The surface covered by the binder was a patch of strands and neighboring loops on the YcgL domain-containing protein BFR57_06410 from Idiomarinaceae. The binder was a nanobody (VHH) of 126 residues, numbered here sequentially along its chain.

Target sequence: MLCDVFKSSKKSDTYLYLPLGSEFDELPEALVNHFGTPQKIMTINLDKRDQLARISVEELKQHLVEPGYYLQLPPQQESML

Starting binder: QVQLVESGGGLVQAGGSLRLSCAASGRTSDTKGMGWFRQAQGKEREFVATIRWSNGNTYYTNSVKGRFTISRDDATNTVYLQMNSLKPEDTAIYYCAAVIFLPGAEQMYEDDAKYWGQGTQVTVSS

A model of the two together, with the target as the first chain:
Amino acid sequence: MLCDVFKSSKKSDTYLYLPLGSEFDELPEALVNHFGTPQKIMTINLDKRDQLARISVEELKQHLVEPGYYLQLPPQQESML
Amino acid sequence: QVQLVESGGGLVQAGGSLRLSCAASGRTSDTKGMGWFRQAQGKEREFVATIRWSNGNTYYTNSVKGRFTISRDDATNTVYLQMNSLKPEDTAIYYCAAVIFLPGAEQMYEDDAKYWGQGTQVTVSS
Repeated sequence: MLCDVFKSSKKSDTYLYLPLGSEFDELPEALVNHFGTPQKIMTINLDKRDQLARISVEELKQHLVEPGYYLQLPPQQESML
Repeated sequence: QVQLVESGGGLVQAGGSLRLSCAASGRTSDTKGMGWFRQAQGKEREFVATIRWSNGNTYYTNSVKGRFTISRDDATNTVYLQMNSLKPEDTAIYYCAAVIFLPGAEQMYEDDAKYWGQGTQVTVSS
């Protein structure tokens, strides 16, 4: 499964994962307005990865099937040790 | 536009040391660090080491920890891989790559590399 990764131009440390060929403008209007102009930073092959840092590949694939995207927000307690 | 040129590969005896260099030109905001990957004959290309530009943090694959050191020289846009205590299993083509980091990423994969060098052969004889 190929996945596009976008960085938000509007929100710091905010990323959006979409299946390859999925259209950003077809996402829920609230998400589109919140995210702002997407900057595509890479395309990744989820079949060639065993892990992402904050979500498993298996869990990410589930989100890419339903609801069809994964929005990764900054961690609320990133400075916690 | 990033252009990467590796150098420093060669033939070395087991237990020896070798220093690889990667000269980078046109380092841009579309990549956030540099990594070394290697490919042994008949195997997939694997991650070796990475360095992040923003904070200098480094990460190494387990098989090279304590033996290999990645470093940079900002004045010359050059990244190095110091390889000590070399083993025959370190024999591979070594590639330098300009990389993008997914949030929280430490280990790197081929898809994280946007630009690749041509590779330099390292051969460790027993």

All structures and effects on binding came from computational prediction, and none was measured.

The starting binder met the target through its CDR3 loop. Binder L102 lay against target V5 and M42, P103 against Y15 and Q72, and Y109 against R49. Binder D111 rested on I44 and hydrogen-bonded to the backbone of N45, while D112 contacted M42 and formed a salt bridge with R49. Every substitution below was in CDR3, and each variant was built on and compared with the reference, the best design up to that point.

The first variant, I100N with Y109L, was predicted to be unfavorable for binding. Binder I100 had grazed target I41 and M42, and Y109 had lain against R49. The variant could not be placed reliably on the target. A polar amide beside hydrophobic residues, or the loss of a ring beside the arginine, may have been responsible.

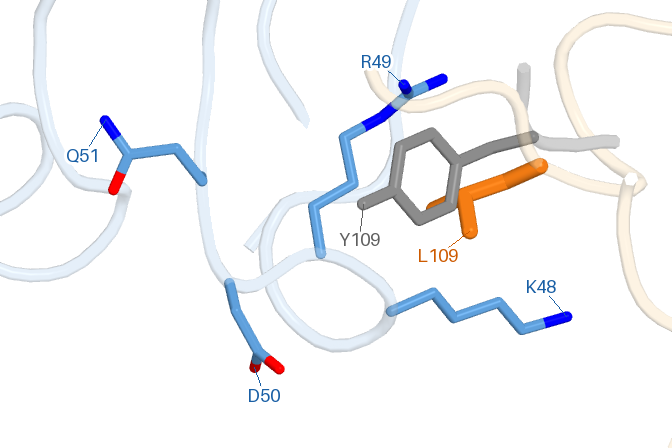
Y109L is shown near target K48, R49, D50 and Q51, with the old side chain gray, the new one orange and target residues blue. Each close-up shows one of several predicted models, with close polar atoms joined by dashes; the text follows the consensus of the predictions, so the two can differ.

Predicted binding after G104Y, Y109L and D111E deteriorated. Binder G104 had been just within reach of target A53, and D111 had engaged I44 and N45. No dependable binding mode emerged. Added bulk, a lost ring and a longer acid were all possible causes.

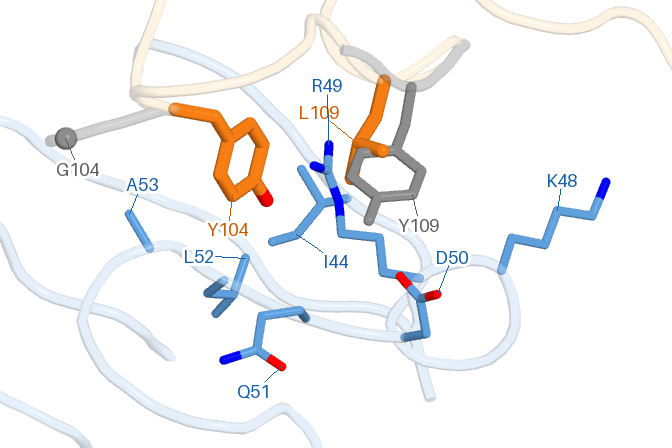
G104Y and Y109L are shown near target I44, R49, Q51 and A53, with the variant laid onto the earlier pose.

Compared with the reference, the binder carrying P103E and D112F showed a loss of predicted affinity. Its position on the target was uncertain. The substitutions removed both the proline ring that met target Y15 and Q72 and the charge that paired with R49, and either loss could have mattered.

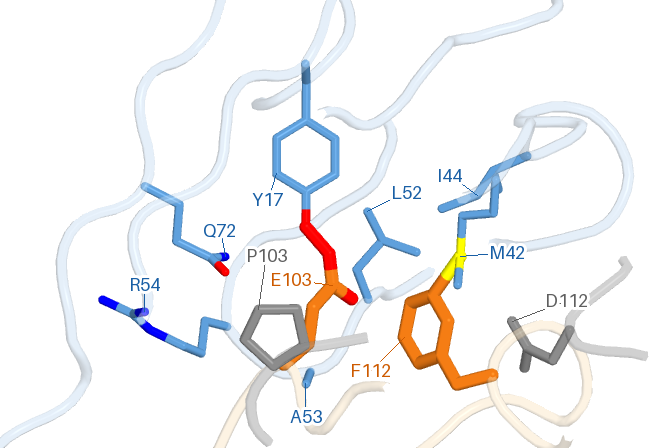
P103E and D112F are shown near target Y17, M42, I44, R54 and Q72.

The computed effect of I100V, A105E and D112N was favorable, and this variant became the reference. Binder V100 settled against target M42, which isoleucine had only grazed. E105 formed a salt bridge with R49, whereas alanine had merely brushed A53. N112 held R49 by a hydrogen bond in place of the old salt bridge. Elsewhere, binder D111 gained a salt bridge with R49, and P103 met R54. Surrounding the arginine with acidic and polar partners plausibly helped, but no single substitution could be credited.

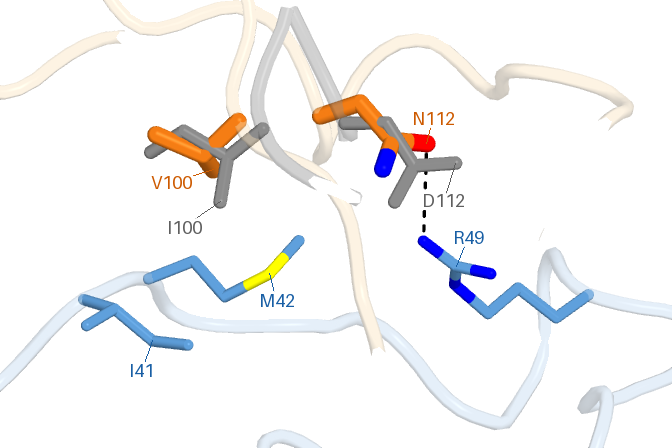
D112N and I100V are shown near target I41, M42 and R49.

Modelled binding after Q107V remained comparable, so the reference was kept. Glutamine and valine alike made only marginal contact with target Q51, which suggested that the amide had contributed little.

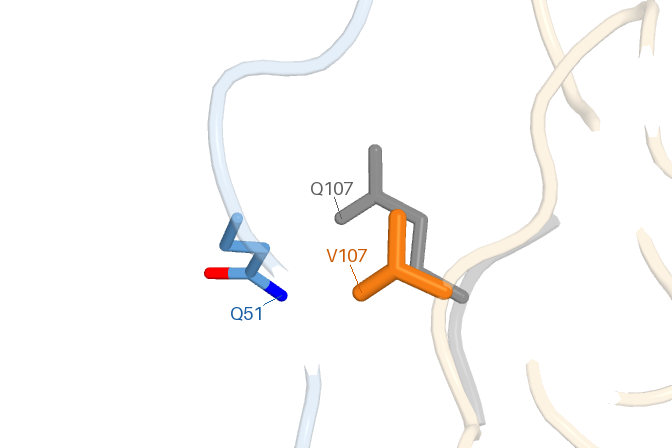
Q107V is shown beside target Q51.

Relative to the reference, the binder carrying both Q107V and M108L showed a gain in predicted affinity, and it became the new reference. V107 still only skimmed target Q51, and neither residue at 108 had a lasting target contact. Binder Y109, however, exchanged a hydrogen bond to D50 for bonds to the backbone of D50 and Q51. Since Q107V alone had been neutral, the gain pointed to M108L or to the pair, perhaps through a change in loop shape.

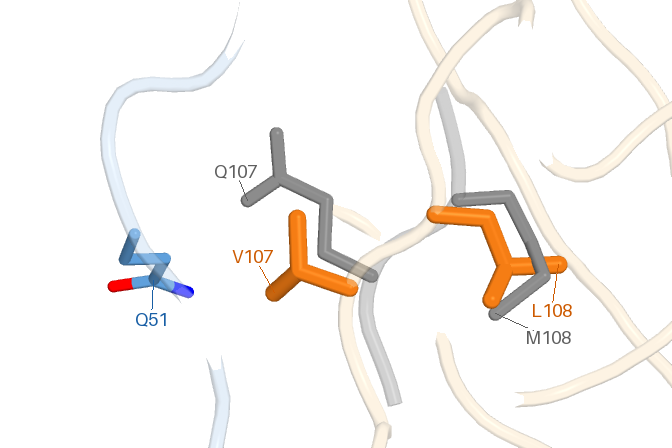
Q107V and M108L are shown near target Q51.

V100Y with Y109D was predicted to be strongly unfavorable. The variant had no trustworthy placement. Tyrosine may have been too large where valine had fitted against target M42. Aspartate at 109 was too short to copy the tyrosine's contacts with R49 and the D50 and Q51 backbone, and it brought negative charge near D50.

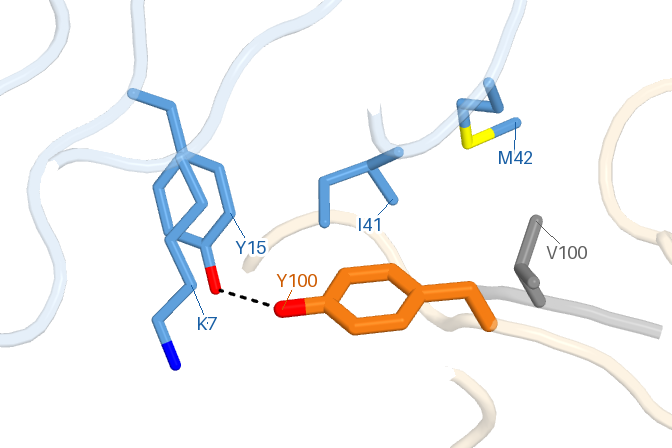
V100Y is shown near target K7, Y15, I41 and M42.

Computed binding after Y109Q alone deteriorated sharply. Glutamine still lay against target R49, but the hydrogen bonds to the backbone of D50 and Q51 were gone. Contact with the arginine was apparently not enough: the tyrosine's broad ring and the reach of its hydroxyl seemed to matter.

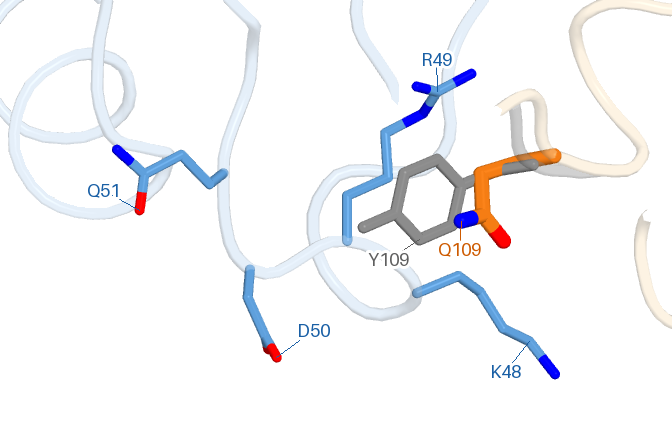
Y109Q is shown near target K48, R49, D50 and Q51.

Against the reference, the binder carrying Y109Q, N112L and K114F showed a large loss of predicted affinity. No reliable complex was obtained. Leucine could not supply the hydrogen bond from N112 to target R49, and K114 had made only faint contact with I41. Y109Q had already been costly alone, so the other substitutions could not be judged.

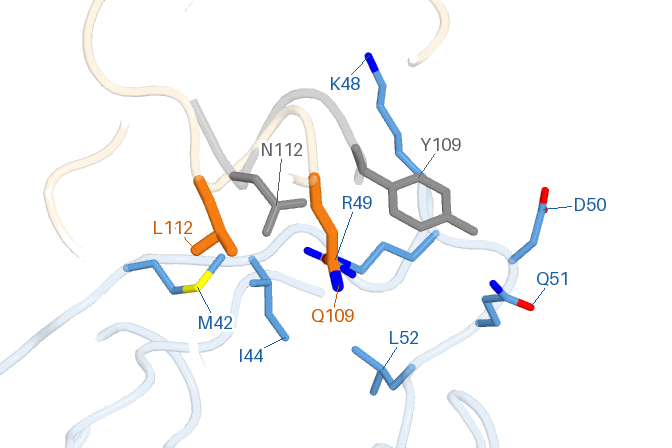
Y109Q and N112L are shown near target M42, R49, D50 and Q51, with the variant laid onto the earlier pose.

The modelled effect of G104D was favorable, and the substitution was carried into a new reference. Glycine had only brushed target A53 and R54, whereas aspartate formed a salt bridge with R54. The likely explanation was that a short acid engaged a positive charge that glycine had left unpaired. In this reference, binder V107 and Y109 both lay against target Q51.

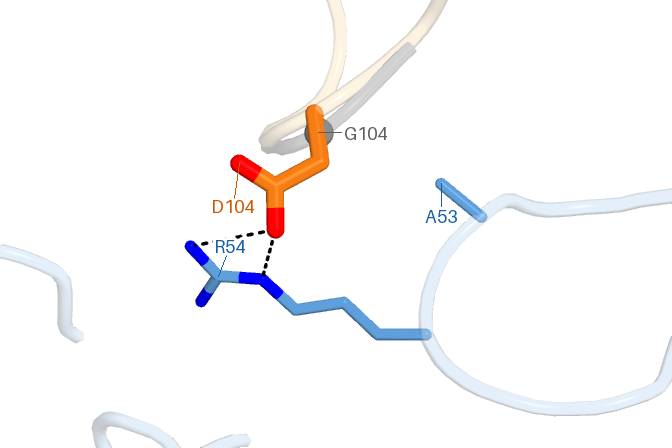
G104D is shown near target A53 and R54.

Predicted binding after V100F and Y109E deteriorated. Binder F100 leaned on target I41 instead of M42. E109 stayed against R49 without forming a salt bridge, and the contact with Q51 was lost. Binder L102 gained a contact with L52, which evidently did not make up for these changes.

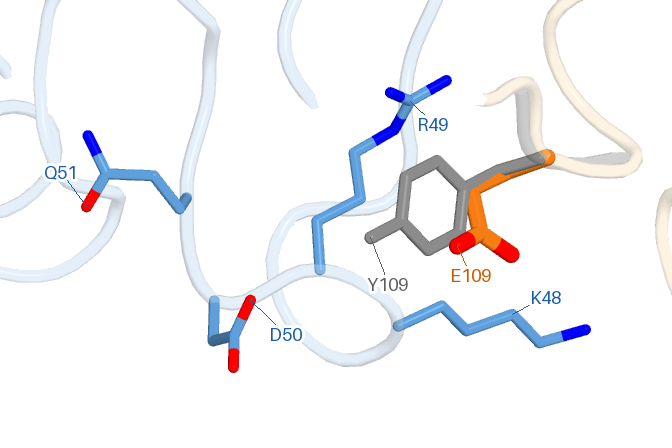
Y109E is shown near target K48, R49, D50 and Q51.

Compared with the reference, the binder carrying L102Q and E105P showed a steep drop in computed affinity. Its binding mode was unresolved. Binder L102 had sat among target V5, M42 and I44, a hydrophobic setting poorly suited to an amide. Proline at 105 removed an acid that paired with R49 and would also have constrained the backbone.

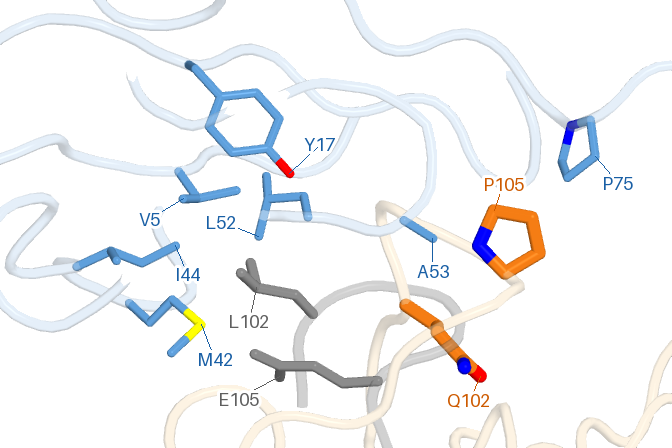
L102Q and E105P are shown near target V5, M42, I44 and L52.

L102P with Y109R was predicted to be highly unfavorable. The variant found no convincing position on the target. Proline probably could not fill the leucine's space among V5, M42 and I44, and arginine at 109 would have put positive charge next to target R49.

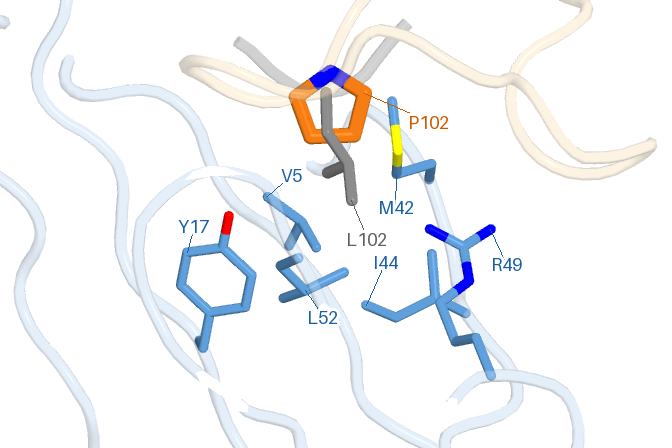
L102P is shown near target V5, M42, I44 and L52.

Modelled binding after V107I deteriorated greatly. Valine had rested against target Q51, while isoleucine made only glancing contact. The extra carbon may have disturbed the fit of the loop, but so small a change in contacts did not explain the size of the loss.

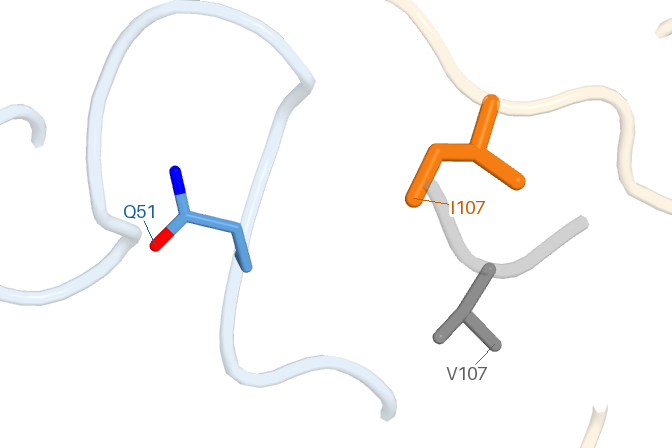
V107I is shown beside target Q51, with the old binder laid onto the new pose.

Relative to the reference, the binder carrying K114G showed a large loss of predicted affinity. It could not be positioned with confidence. Lysine had scarcely reached target I41, so its contacts offered little explanation. Glycine may instead have loosened the base of CDR3.

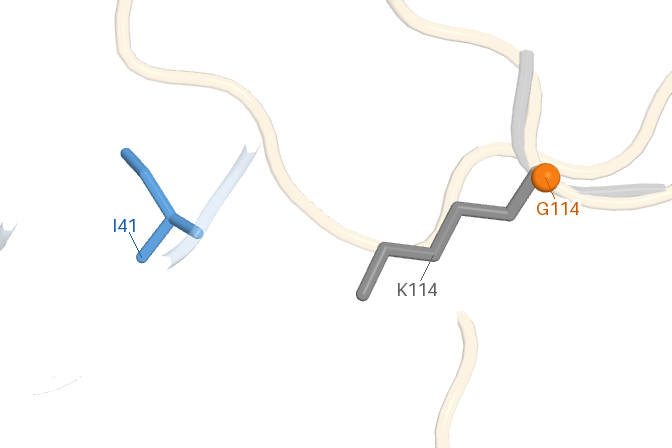
K114G is shown near target I41, with the variant laid onto the earlier pose.

The computed effect of D104L, V107L and K114M was strongly unfavorable. No credible arrangement with the target emerged. The substitutions removed the acid paired with target R54, enlarged the residue against Q51 and replaced the lysine near I41. Their separate costs remained unknown.

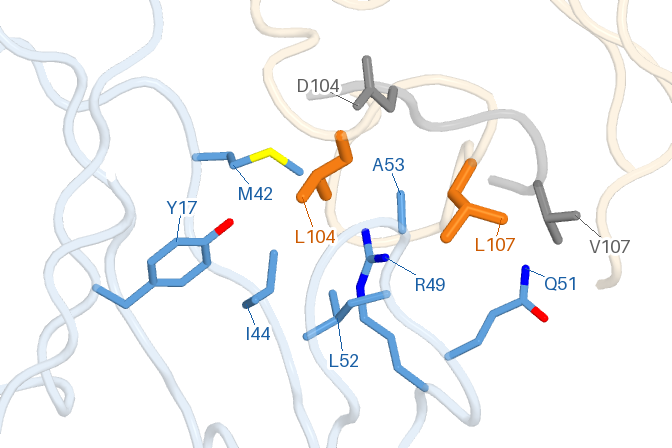
D104L and V107L are shown near target R49, Q51, L52 and A53, with the variant laid onto the earlier pose.

Predicted binding after V107P deteriorated sharply. Valine had contacted target Q51, but the proline variant had no dependable placement. Proline restricts the backbone and lacks an amide hydrogen, so it may have distorted this stretch of the loop.

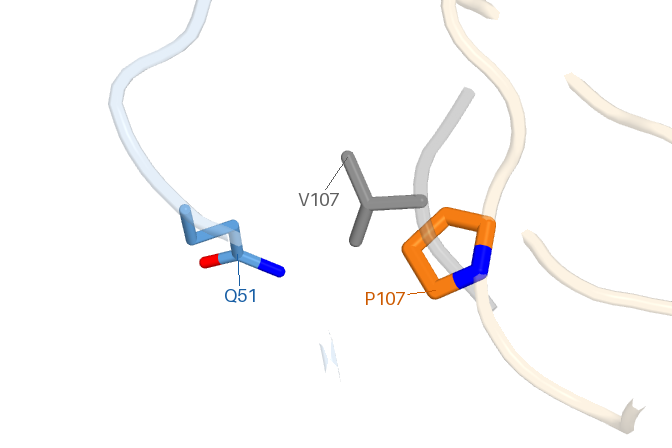
V107P is shown beside target Q51, with the variant laid onto the earlier pose.

Against the reference, the binder carrying P103S showed a large loss of modelled affinity. Serine kept the contact with target R54 but lost the one with Y15, and binder N112 no longer lay against M42. Proline probably both offered a nonpolar face to the tyrosine ring and held the loop in shape.

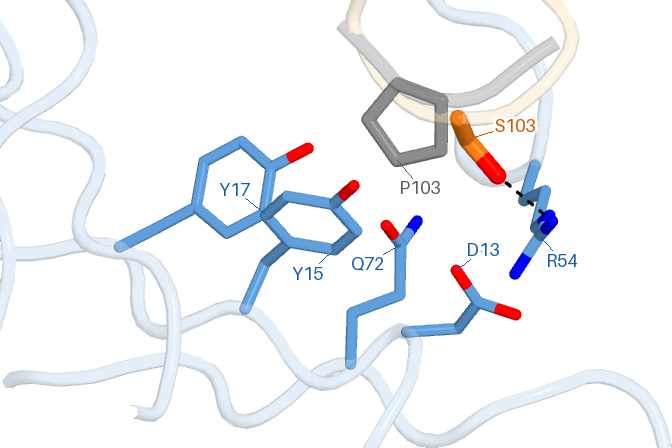
P103S is shown near target Y15, Y17, R54 and Q72.

The best design overall was the reference established by G104D. It carried I100V, G104D, A105E, Q107V, M108L and D112N. Its predicted binding was far better than that of the starting binder, and its interface was modelled with confidence.

Final binder: QVQLVESGGGLVQAGGSLRLSCAASGRTSDTKGMGWFRQAQGKEREFVATIRWSNGNTYYTNSVKGRFTISRDDATNTVYLQMNSLKPEDTAIYYCAAVVFLPDEEVLYEDNAKYWGQGTQVTVSS

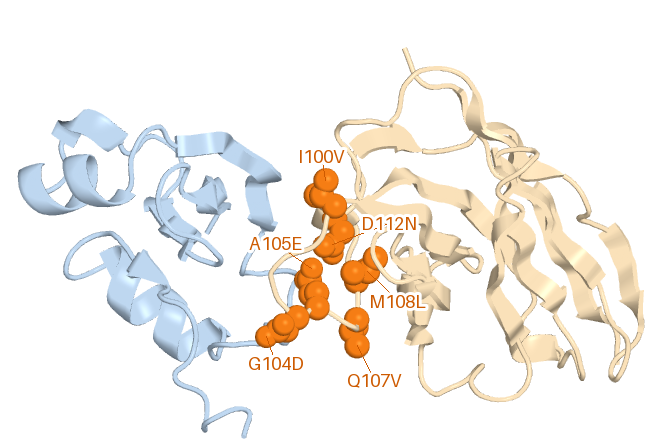
The whole final complex is shown with the target pale blue, the binder pale orange and the side chains that differ from the start as orange spheres.

Taken together, the predictions favored nonpolar side chains on the target's strands and acidic or polar ones at its loop arginines. The strands were covered by a compact valine at binder position 100 against M42, leucine at 102 among V5, M42 and I44, and proline at 103 against Y15. Target R54 was served by a short acid, D104. Target R49 was held by E105, D111 and N112, with D111 also engaging I44 and the N45 backbone. Tyrosine at 109 spanned R49 and Q51, valine at 107 met Q51, and L108 and K114 seemed to help indirectly.

The predictions most clearly disfavored glutamine at 109, serine at 103, isoleucine or proline at 107, and glycine at 114, each of which was tested alone. Aromatic or polar residues at 100, replacements for L102, bulky residues at 104, hydrophobic ones at 112 and the other replacements for Y109 also appeared only in variants with weaker predicted binding, though always alongside other substitutions.